# A minibinder against a Spirochaetota nucleotide kinase

The target is a nucleotide kinase from Spirochaetota, or possibly one domain of it. The site spans a helix, neighbouring strands and their loops.

Target sequence: MRHTPILVTGPVNSGKTTLLYTLCSRLESAGYRFGGVIQVAPLPNQEKKDWVLSDQGTGDLRLLLSTEEHPEWERYGRFWVDTQTFTWAHERIMAMHDSTDYMTFDEIGPMELEGKALHATFKAVLASYGGTVIAVVREPLLKHVMETYGISGDNVVILHADKPWEEQLEKIVK

The binder is a helical protein of 65 residues.

Starting binder sequence: VKSTFYARMLRIMIYALRDSKDEEARSLLRKAIDALEKAENGDSTRDELEAVFEEVHEYFARNYS

The predicted pose of the binder on its target:
């Protein structure tokens, strides 16, 4: 890993998504190129509960998981998960190594900690990517994620969504 | 480059809002679709896409925070 990874963390409803979008917007305005994936949850009041994964290089969207049954998908708790979307994301992410400055993983969570979803992709990128990795991690999982993927407290930038943002963002984007 | 970012984010936001019954969300969805269509046709400026993104982003901050 060539650059210190950036972890965006915080409690549930602390604004992690807003902080990530603010960071990405500022980096793009400064001329940096992005790859990676962003997970988009439905709004809380929607009856249909579908999550999608966005390819940051193209803007393409793929359905990722749903509370509605999909017979060819894998069940994970109360969700149905399209595991082909993770294969697609892996291929896209690996293809973008030489054409990007930042690789975004929104979100690294319980499925990854179980060795599923984007686990292998995240490991591979942390080992091989020459740019900067940005990952979103829920606060209760932060220590476990760092331990699982070998991210040292001495070589990480942690952005806390529940603390003032400007001083934190200035460490990354002037 | 910058309009490419805002177009990608608006596509995400359109997907997230697609089934919302909230009137503010419906209005933002229509505005976002119009902005993307103009951008695809070369009829929109970067500043126009950015402005629409900021409105939708503020809605998300209020509803996803």
């Amino acid at each position: 890993m060539r650059h210190t990874p950036i972890l965006v963390t915080g409690p549930v409803n602390s604004g992690k998504t807003t902080l990530l979008y603010t960071l990405c917007s500022r980096l793009e305005s400064a001329g940096y190129r992005f790859g990676g994936v962003i997970q988009v949850a439905p709004l809380p009041n929607q009856e249909k509960k579908d999550w999608v994964l966005s390819d940051q290089g193209t803007g393409d969207l793929r359905l990722l998981l749903s509370t509605e049954e999909h017979p060819e998908w894998e069940r994970y708790g109360r969700f149905w998960v399209d595991t082909q979307t993770f294969t697609w994301a892996h291929e896209r992410i690996m293809a973008m190594h030489d054409s990007t400055d930042y690789m975004t993983f929104d979100e690294i969570g319980p499925m990854e900690l179980e060795g599923k979803a984007l686990h292998a992709t995240f490991k591979a990128v942390l080992a091989s990517y020459g740019g900067t990795v940005i990952a979103v991690v829920r606060e209760p999982l932060l220590k476990h994620v760092m331990e699982t993927y070998g991210i040292s407290g001495d070589n990480v930038v942690i952005l806390h969504a529940d603390k003032p943002w400007e001083e934190q963002l200035e460490k990354i984007v002037k | 480059v910058k309009s490419t970012f805002y177009a990608r984010m608006l596509r995400i936001m359109i997907y997230a809002l697609r089934d919302s019954k909230d009137e503010e969300a419906r209005s933002l969805l229509r505005k976002a679709i119009d902005a993307l269509e103009k951008a695809e046709n070369g009829d929109s400026t970067r500043d126009e896409l950015e402005a629409v993104f900021e409105e939708v982003h503020e809605y998300f901050a209020r509803n996803y925070s």

On the target, the helix runs past Thr17, Tyr21, Ser25 and Glu28. The strands display hydrophobic Ile38, Val40, Val52 and Leu63, and the loops supply Pro42, Leu43, Pro44, Gln46 and Gln56.

All structures and binding effects described here are computed predictions, not experimental measurements. Each variant is compared with the baseline, the best design up to that point, and substitutions always refer to the binder. The starting design has no reliably modelled position on the target, so its residues have no assignable contacts.

## 1. Lys2Ser, Phe5His, Tyr15Ala

This variant shortens Lys2 in the N-terminal loop and replaces the aromatics Phe5 and Tyr15 in helix 1. It is expected to reduce affinity, and the baseline stays. Its placement is also uncertain, so the loss of hydrophobic surface is only a possible explanation.

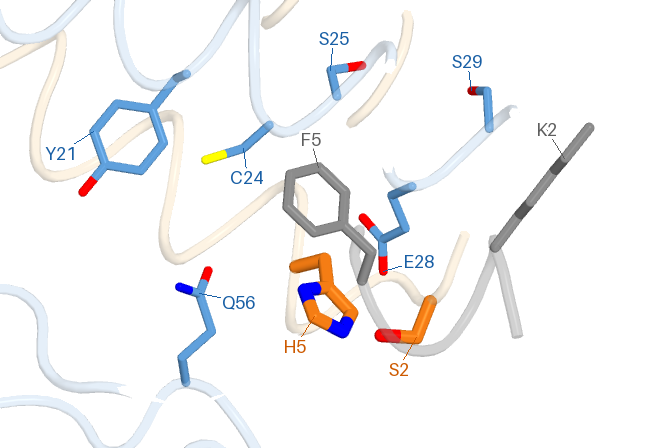
Phe5His and Lys2Ser with target Tyr21, Ser25 and Glu28, showing old side chains in gray, new ones in orange and target residues in blue. Each close-up shows one of several predicted models, with close polar atoms joined by dashes; the text goes by what most predictions agree on, which may be fewer bonds.

## 2. Tyr15Phe, Ser20Thr, Tyr64Arg

Here Tyr15 loses its hydroxyl, loop residue Ser20 gains a methyl group, and Tyr64 in helix 3 becomes a cation. Affinity is predicted to fall, so none is kept. Without a dependable complex, contacts cannot tell us why.

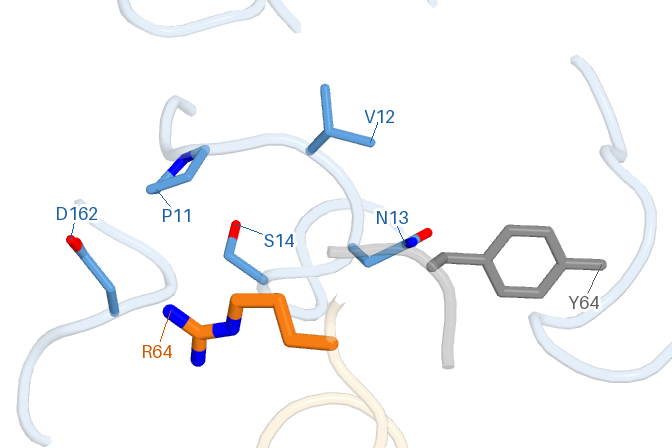
Tyr64Arg with target Val12, Asn13 and Ser14, the old binder laid onto the new pose.

## 3. Lys2Arg, Arg11Lys, Tyr64Arg

The swaps at Lys2 and at Arg11 in helix 1 preserve positive charge, while Tyr64 again becomes arginine. Expected affinity is essentially unchanged, and the baseline holds. The binder still has no well-defined docking position.

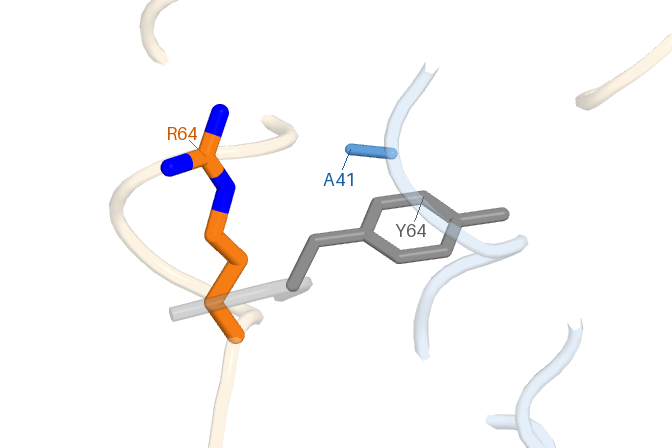
Tyr64Arg with target Ala41, the old binder laid onto the new pose.

## 4. Phe5Met, Tyr64Trp

Phe5 gives up its ring for a flexible hydrophobic chain, and Tyr64 takes a larger ring. The pair is expected to leave affinity about the same and is dropped. With the orientation unresolved, this says little about either position.

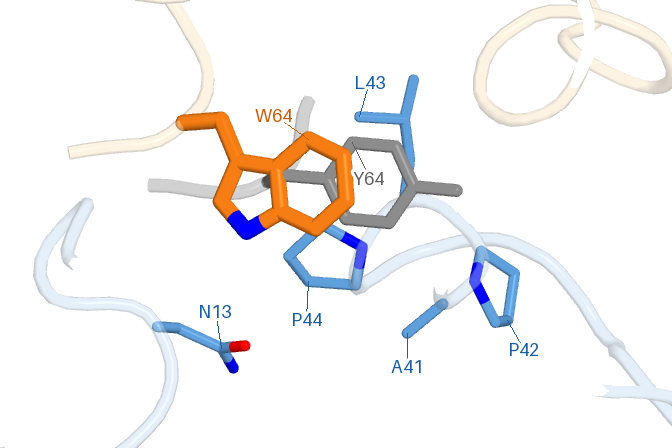
Tyr64Trp with target Asn13, Pro42, Leu43 and Pro44.

## 5. Tyr6Phe, Arg11Asp

Both substitutions lie in helix 1, removing the hydroxyl of Tyr6 and reversing the charge of Arg11. No appreciable change in affinity is predicted, and neither is retained. Even a charge reversal leaves the binding mode undefined.

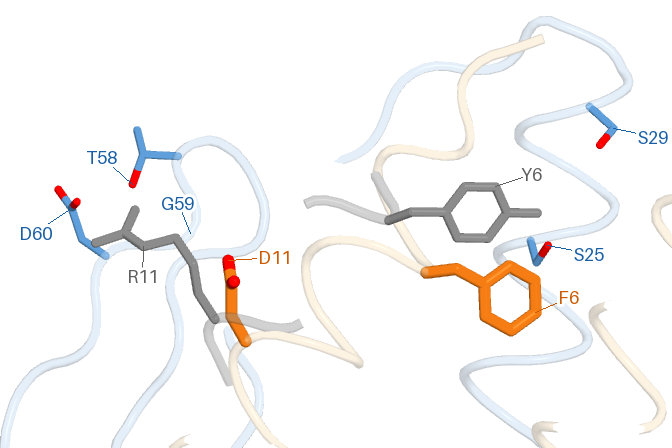
Tyr6Phe and Arg11Asp with target Ser25, Ser29, Thr58 and Asp60.

## 6. Arg11Lys, Ser65Gln

Arg11 stays basic, and the C-terminal Ser65 becomes a longer polar residue. These mild changes are expected to have little effect on affinity. The docking remains ambiguous, and the starting design continues as baseline.

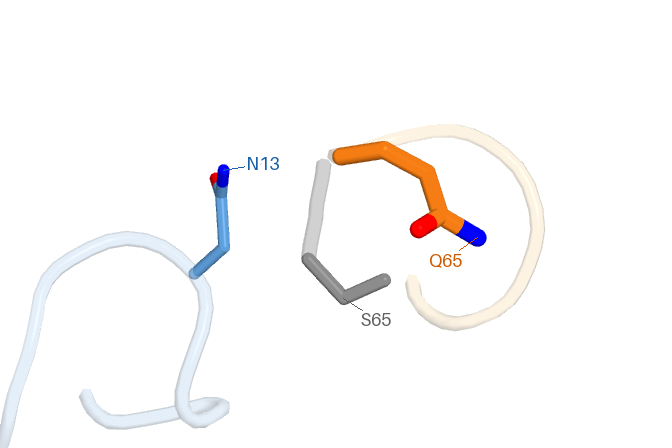
Ser65Gln with target Asn13, the old binder laid onto the new pose.

## 7. Arg8Ser, Tyr15Leu, Ser20Ala

In helix 1, Arg8 loses its charge and Tyr15 becomes aliphatic, while Ser20 loses its hydroxyl. Predicted affinity stays roughly level, so the variant is set aside. Since neither design docks convincingly, the result cannot show that these side chains are dispensable.

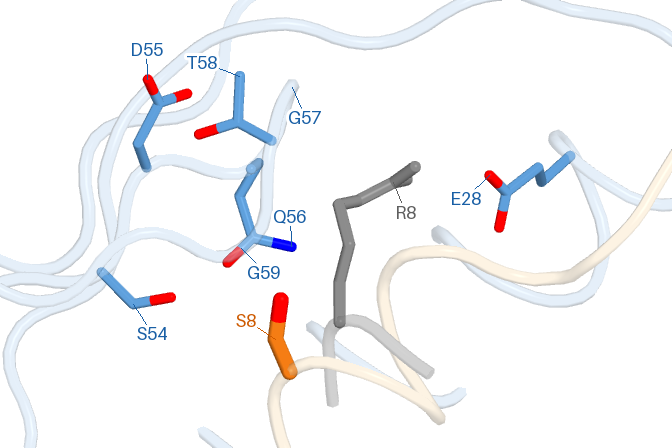
Arg8Ser with target Glu28, Ser54, Gln56 and Gly59.

## 8. Arg18Lys, Tyr59Trp

Arg18 in helix 1 becomes the other long basic residue, and Tyr59 in helix 3 gains a larger ring. Together they are expected to enhance affinity, and this becomes the baseline.

The model now places the binder with confidence, yet neither Lys18 nor Trp59 touches the target consistently. Their contacts therefore do not explain the gain. An indirect effect on how the helices sit together is possible.

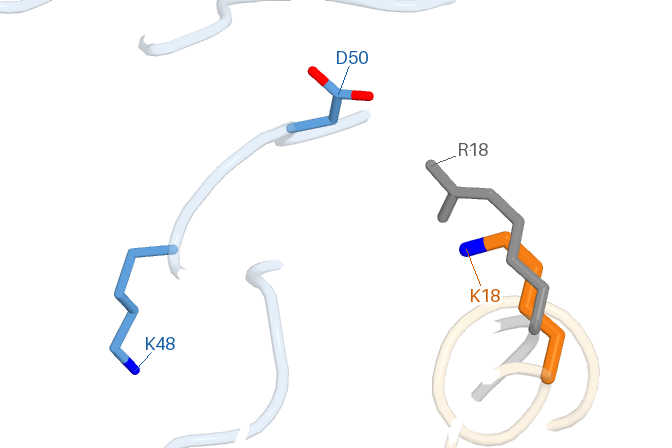
Arg18Lys with target Lys48 and Asp50.

## 9. Ile12Ala, Tyr64Lys

Ile12 in helix 1 rests against target Ile38, Val40 and Ser54. Tyr64 lies along target Leu43, Pro44 and Asn45, hydrogen bonding to the asparagine. Replacing both is expected to enhance affinity, and both substitutions carry forward.

Ala12 keeps only target Val40, and Lys64 merely grazes target Asn13 and Pro44. Elsewhere, binder Phe5 gains contact with target Tyr21 and Ile38, and trades packing against Glu28 for a hydrogen bond from its own backbone. Binder Tyr6 loses its hydrogen bond to target Ser29, and binder Arg8 leaves target Thr58. A smaller residue at 12 may let helix 1 settle better, although Lys64 could also contribute.

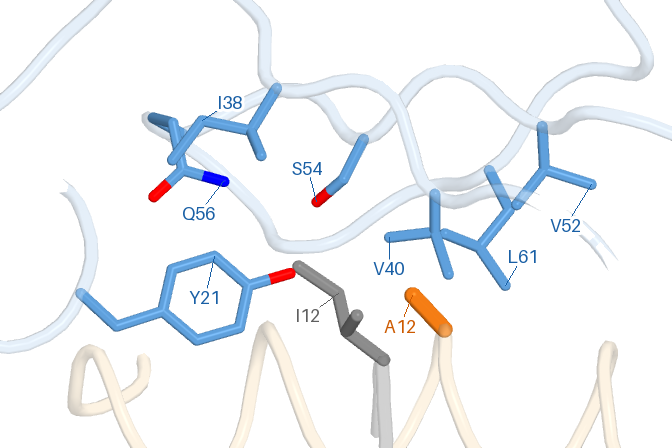
Ile12Ala with target Ile38, Val40 and Ser54.

## 10. Arg8Glu, Ala12Arg, Ser20Thr

Binder Arg8 forms a salt bridge with target Glu28, hydrogen bonds to the side chain and backbone of Gln56, and lies against Gln56 and Gly59. Binder Ala12 meets target Val40, while Ser20 brushes target Leu43 and Gln46. The variant is expected to reduce affinity sharply and is rejected.

The binder no longer docks reliably. Glu8 would put an acid next to target Glu28, and Arg12 would push a long, charged chain against a hydrophobic strand. Either could account for the loss.

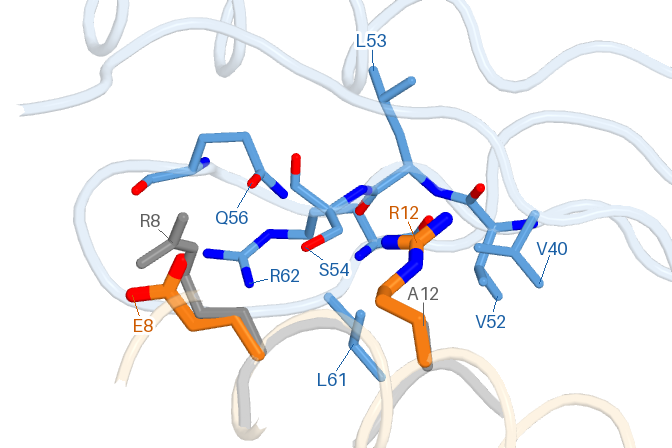
Arg8Glu and Ala12Arg with target Val40, Ser54 and Gln56, the variant laid onto the earlier design's pose.

## 11. Val1Leu, Arg8Ser, Lys64Arg

Val1 has no persistent partner, Arg8 links target Glu28 and Gln56, and Lys64 lightly touches target Asn13 and Pro44. A large reduction in affinity is expected, so the baseline stands.

Ser8 only skims target Ser54, Gln56 and Gly59, with the salt bridge and hydrogen bonds gone. Leu1 grazes target Ser29, and Arg64 makes no lasting contact. The loss of Arg8 is the likeliest cause. The same substitution looked neutral in variant 7, probably because that baseline had no established interface to lose.

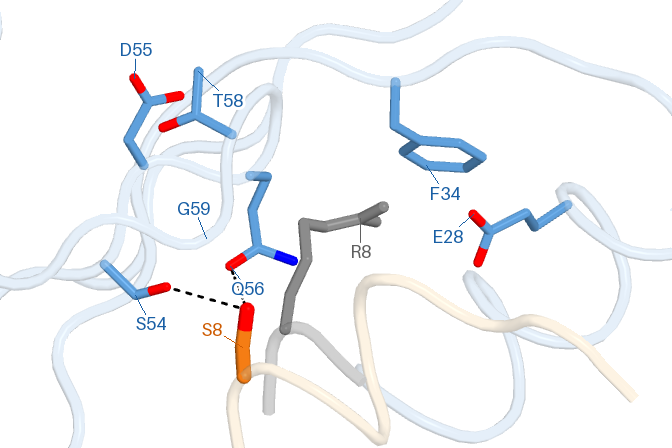
Arg8Ser with target Glu28, Ser54, Gln56 and Gly59.

## 12. Ser3His, Met9Trp

Ser3 in the N-terminal loop brushes target Glu28, and Met9 in helix 1 nestles against target Tyr21 and Ile38. These substitutions are expected to reduce affinity greatly and are discarded.

His3 has no consistent partner. Trp9 keeps target Ile38 but exchanges Tyr21 for Thr17. Binder Met13 and His57 also lose target Tyr21, and Arg8 loses its hydrogen bond to the side chain of target Gln56. Binder Tyr6 and Phe60 gain target Tyr21 and Pro44, respectively, but this apparently does not compensate. The rigid indole probably disturbs packing that flexible methionine accommodates.

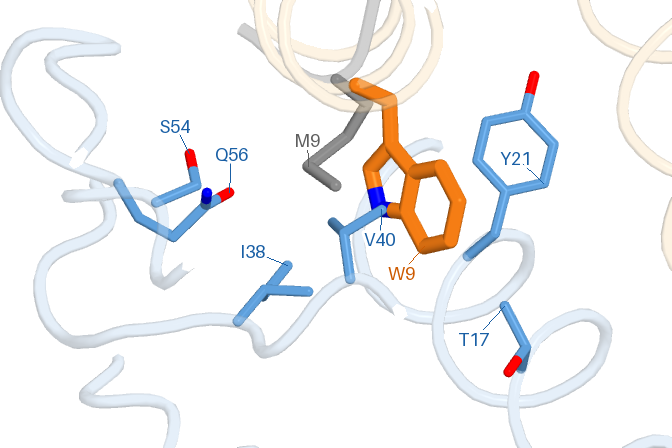
Met9Trp with target Thr17, Tyr21 and Ile38.

## 13. Arg8Thr, Asp19Ser

Arg8, the partner of target Glu28 and Gln56, is replaced along with Asp19, which just reaches target Gln46 from helix 1. The pair is expected to reduce affinity and is not adopted.

Thr8 still lies against target Gln56 and Gly59 but loses the polar interactions. Binder Phe5 leaves target Ile38, and binder Met13 leaves target Tyr21. New hydrogen bonds join Ser19 to target Gln46, binder Tyr6 to target Ser25, and binder Arg46 to the backbone of that serine. These may soften the loss, but seem not to replace what Arg8 provides.

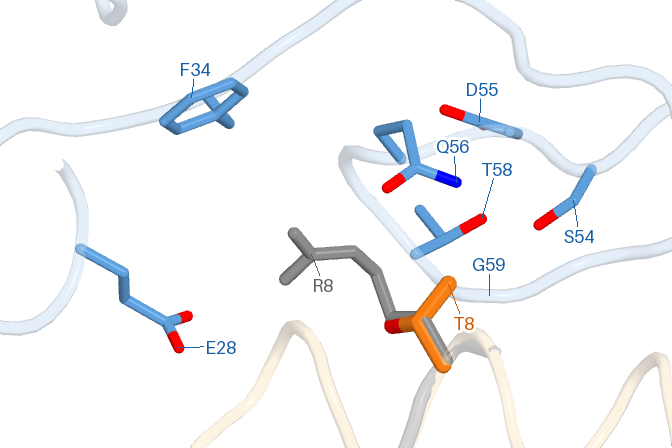
Arg8Thr with target Glu28, Gln56 and Gly59.

## 14. Val1Tyr, Ala12Trp

Aromatic rings replace Val1, which has no regular contact, and Ala12, which faces target Val40. Affinity is expected to drop steeply, and the baseline is retained.

The model can no longer place the binder with any certainty. Crowding at position 12 is the plausible cause, consistent with the results for isoleucine and arginine there, though Tyr1 is not tested separately.

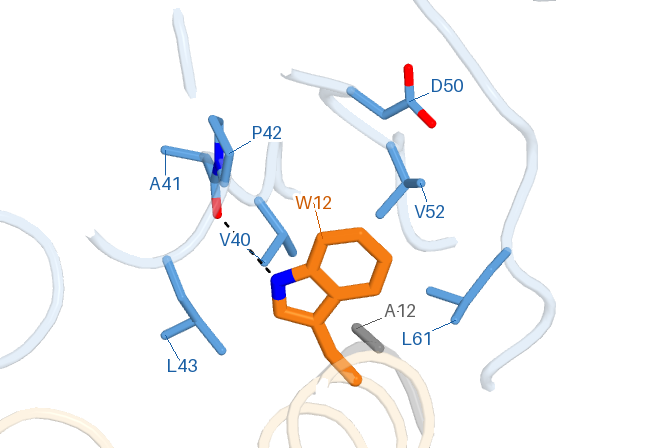
Ala12Trp with target Val40, Pro42 and Val52.

## 15. Ala16Val, Ala51Ser, Asn63Gln

Ala16 in helix 1 hydrogen bonds through its backbone to target Gln46. In helix 3, Ala51 has no stable contact and Asn63 grazes target Pro44. The combination is expected to enhance affinity and becomes the new baseline.

Val16 preserves the hydrogen bond and adds packing against target Val40 and Pro42. The longer Gln63 reaches target Leu43 and Pro44, while Ser51 remains unengaged. Modest growth at 16 and 63 probably covers more of this hydrophobic surface, but their contributions cannot be separated.

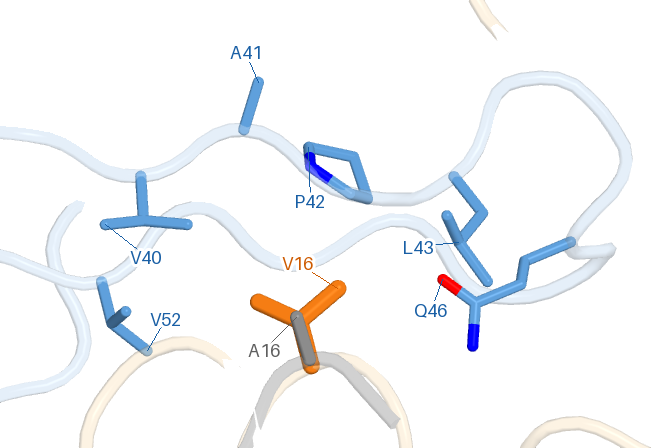
Ala16Val with target Val40, Pro42 and Gln46.

## 16. Lys2Pro, Tyr15Phe, Glu50Gln

Tyr15 sits against target Val52 and Leu63, whereas Lys2 and helix 3 residue Glu50 have no sustained contacts. This variant is expected to enhance affinity, and all three substitutions are kept.

Phe15 has the same partners as the tyrosine, Pro2 and Gln50 stay unengaged, and binder Gln63 loses target Leu43. The contacts thus offer no clear explanation. Removing a hydroxyl may suit this nonpolar patch, although Tyr15Phe also appears in the unfavorable variant 2, with different companions and no defined interface.

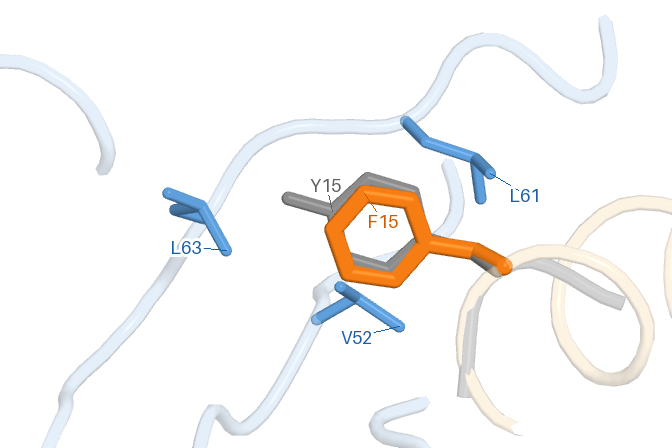
Tyr15Phe with target Val52, Leu61 and Leu63.

## 17. Pro2Asn, Ser3Leu, Phe5Val

Pro2 has no regular partner, and Ser3 skims target Glu28 and Thr58. Phe5 lies against target Tyr21, Cys24, Ser25 and Ile38, with its backbone hydrogen bonded to Glu28. The change is expected to reduce affinity markedly, leaving the baseline in place.

Asn2 and Leu3 only brush target Gly57 and Glu28, respectively. Val5 keeps the hydrogen bond and touches target Cys24, Ser25 and Glu28, but misses Tyr21 and Ile38. Binder Met13 and His57 lose target Tyr21 too. Valine is probably too short to hold this hydrophobic cluster together.

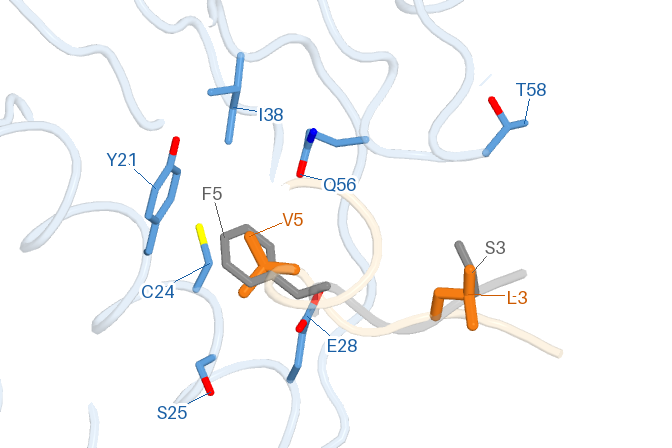
Phe5Val and Ser3Leu with target Tyr21, Cys24, Glu28 and Ile38.

## 18. Thr4Ile, Phe5Glu, Val16Pro

Loop residue Thr4 grazes target Glu28, and Phe5 occupies the patch around target Tyr21 and Ile38. Val16 now rests on target Pro42 and Leu43, its backbone still bonded to Gln46. A severe reduction in affinity is expected, so the variant is dropped.

No dependable complex remains. Glu5 would bring negative charge onto a hydrophobic patch beside target Glu28, and Pro16, lacking a backbone NH, could distort helix 1. Both are plausible causes.

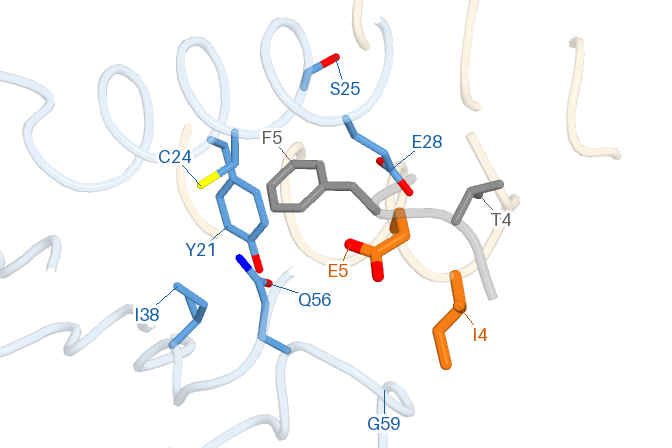
Phe5Glu and Thr4Ile with target Tyr21, Glu28 and Ile38.

## The resulting design

The best design overall is variant 16, which also inherits the substitutions of variants 8, 9 and 15. It is expected to enhance affinity greatly over the start, and its interface is confidently modelled.

Final binder sequence: VPSTFYARMLRAMIFVLKDSKDEEARSLLRKAIDALEKAENGDSTRDELQSVFEEVHEWFARQKS

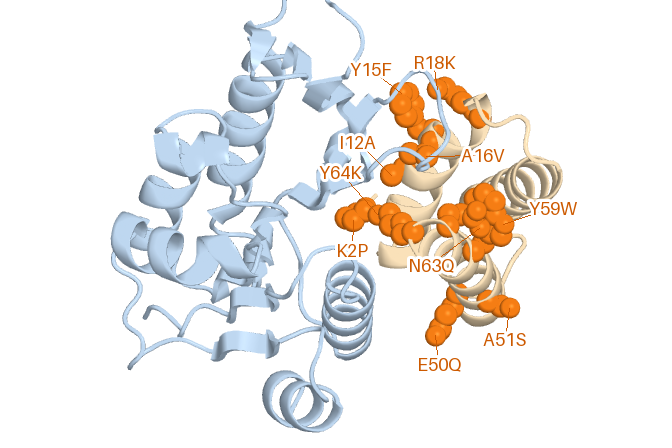
The final complex, with the target in pale blue, the binder in pale orange and side chains that differ from the start as orange spheres.

## What this target wants

Because substitutions always come in groups, preferences at single positions are inferences. The predictions favor a hydrophobic face on binder helix 1, with a large ring such as Phe5 and flexible Met9 and Met13 gathered around target Tyr21 and Ile38. Beside them, Arg8 supplies the length and positive charge to engage target Glu28 and Gln56. Further along, the favored pattern is small Ala12 against target Val40, aromatic Phe15 against Val52 and Leu63, and compact Val16 against Pro42 and Leu43, its backbone bonded to Gln46.

Helix 3 completes the modelled interface. Binder Phe53 and His57 cover target Tyr21, and His57 also touches Thr17 and hydrogen bonds to Thr18. Binder Trp59 and Phe60 now rest on target Leu43, Gln63 meets target Pro44, and binder Arg46 hydrogen bonds to target Ser29. Of these binder positions, only 59 and 63 are varied.

The predictions argue against short or acidic residues at binder positions 5 and 8, tryptophan at 9, bulk at 12 and proline at 16. They favor side chains sized to the available space, preserving both the packing around target Tyr21 and the salt bridge to target Glu28.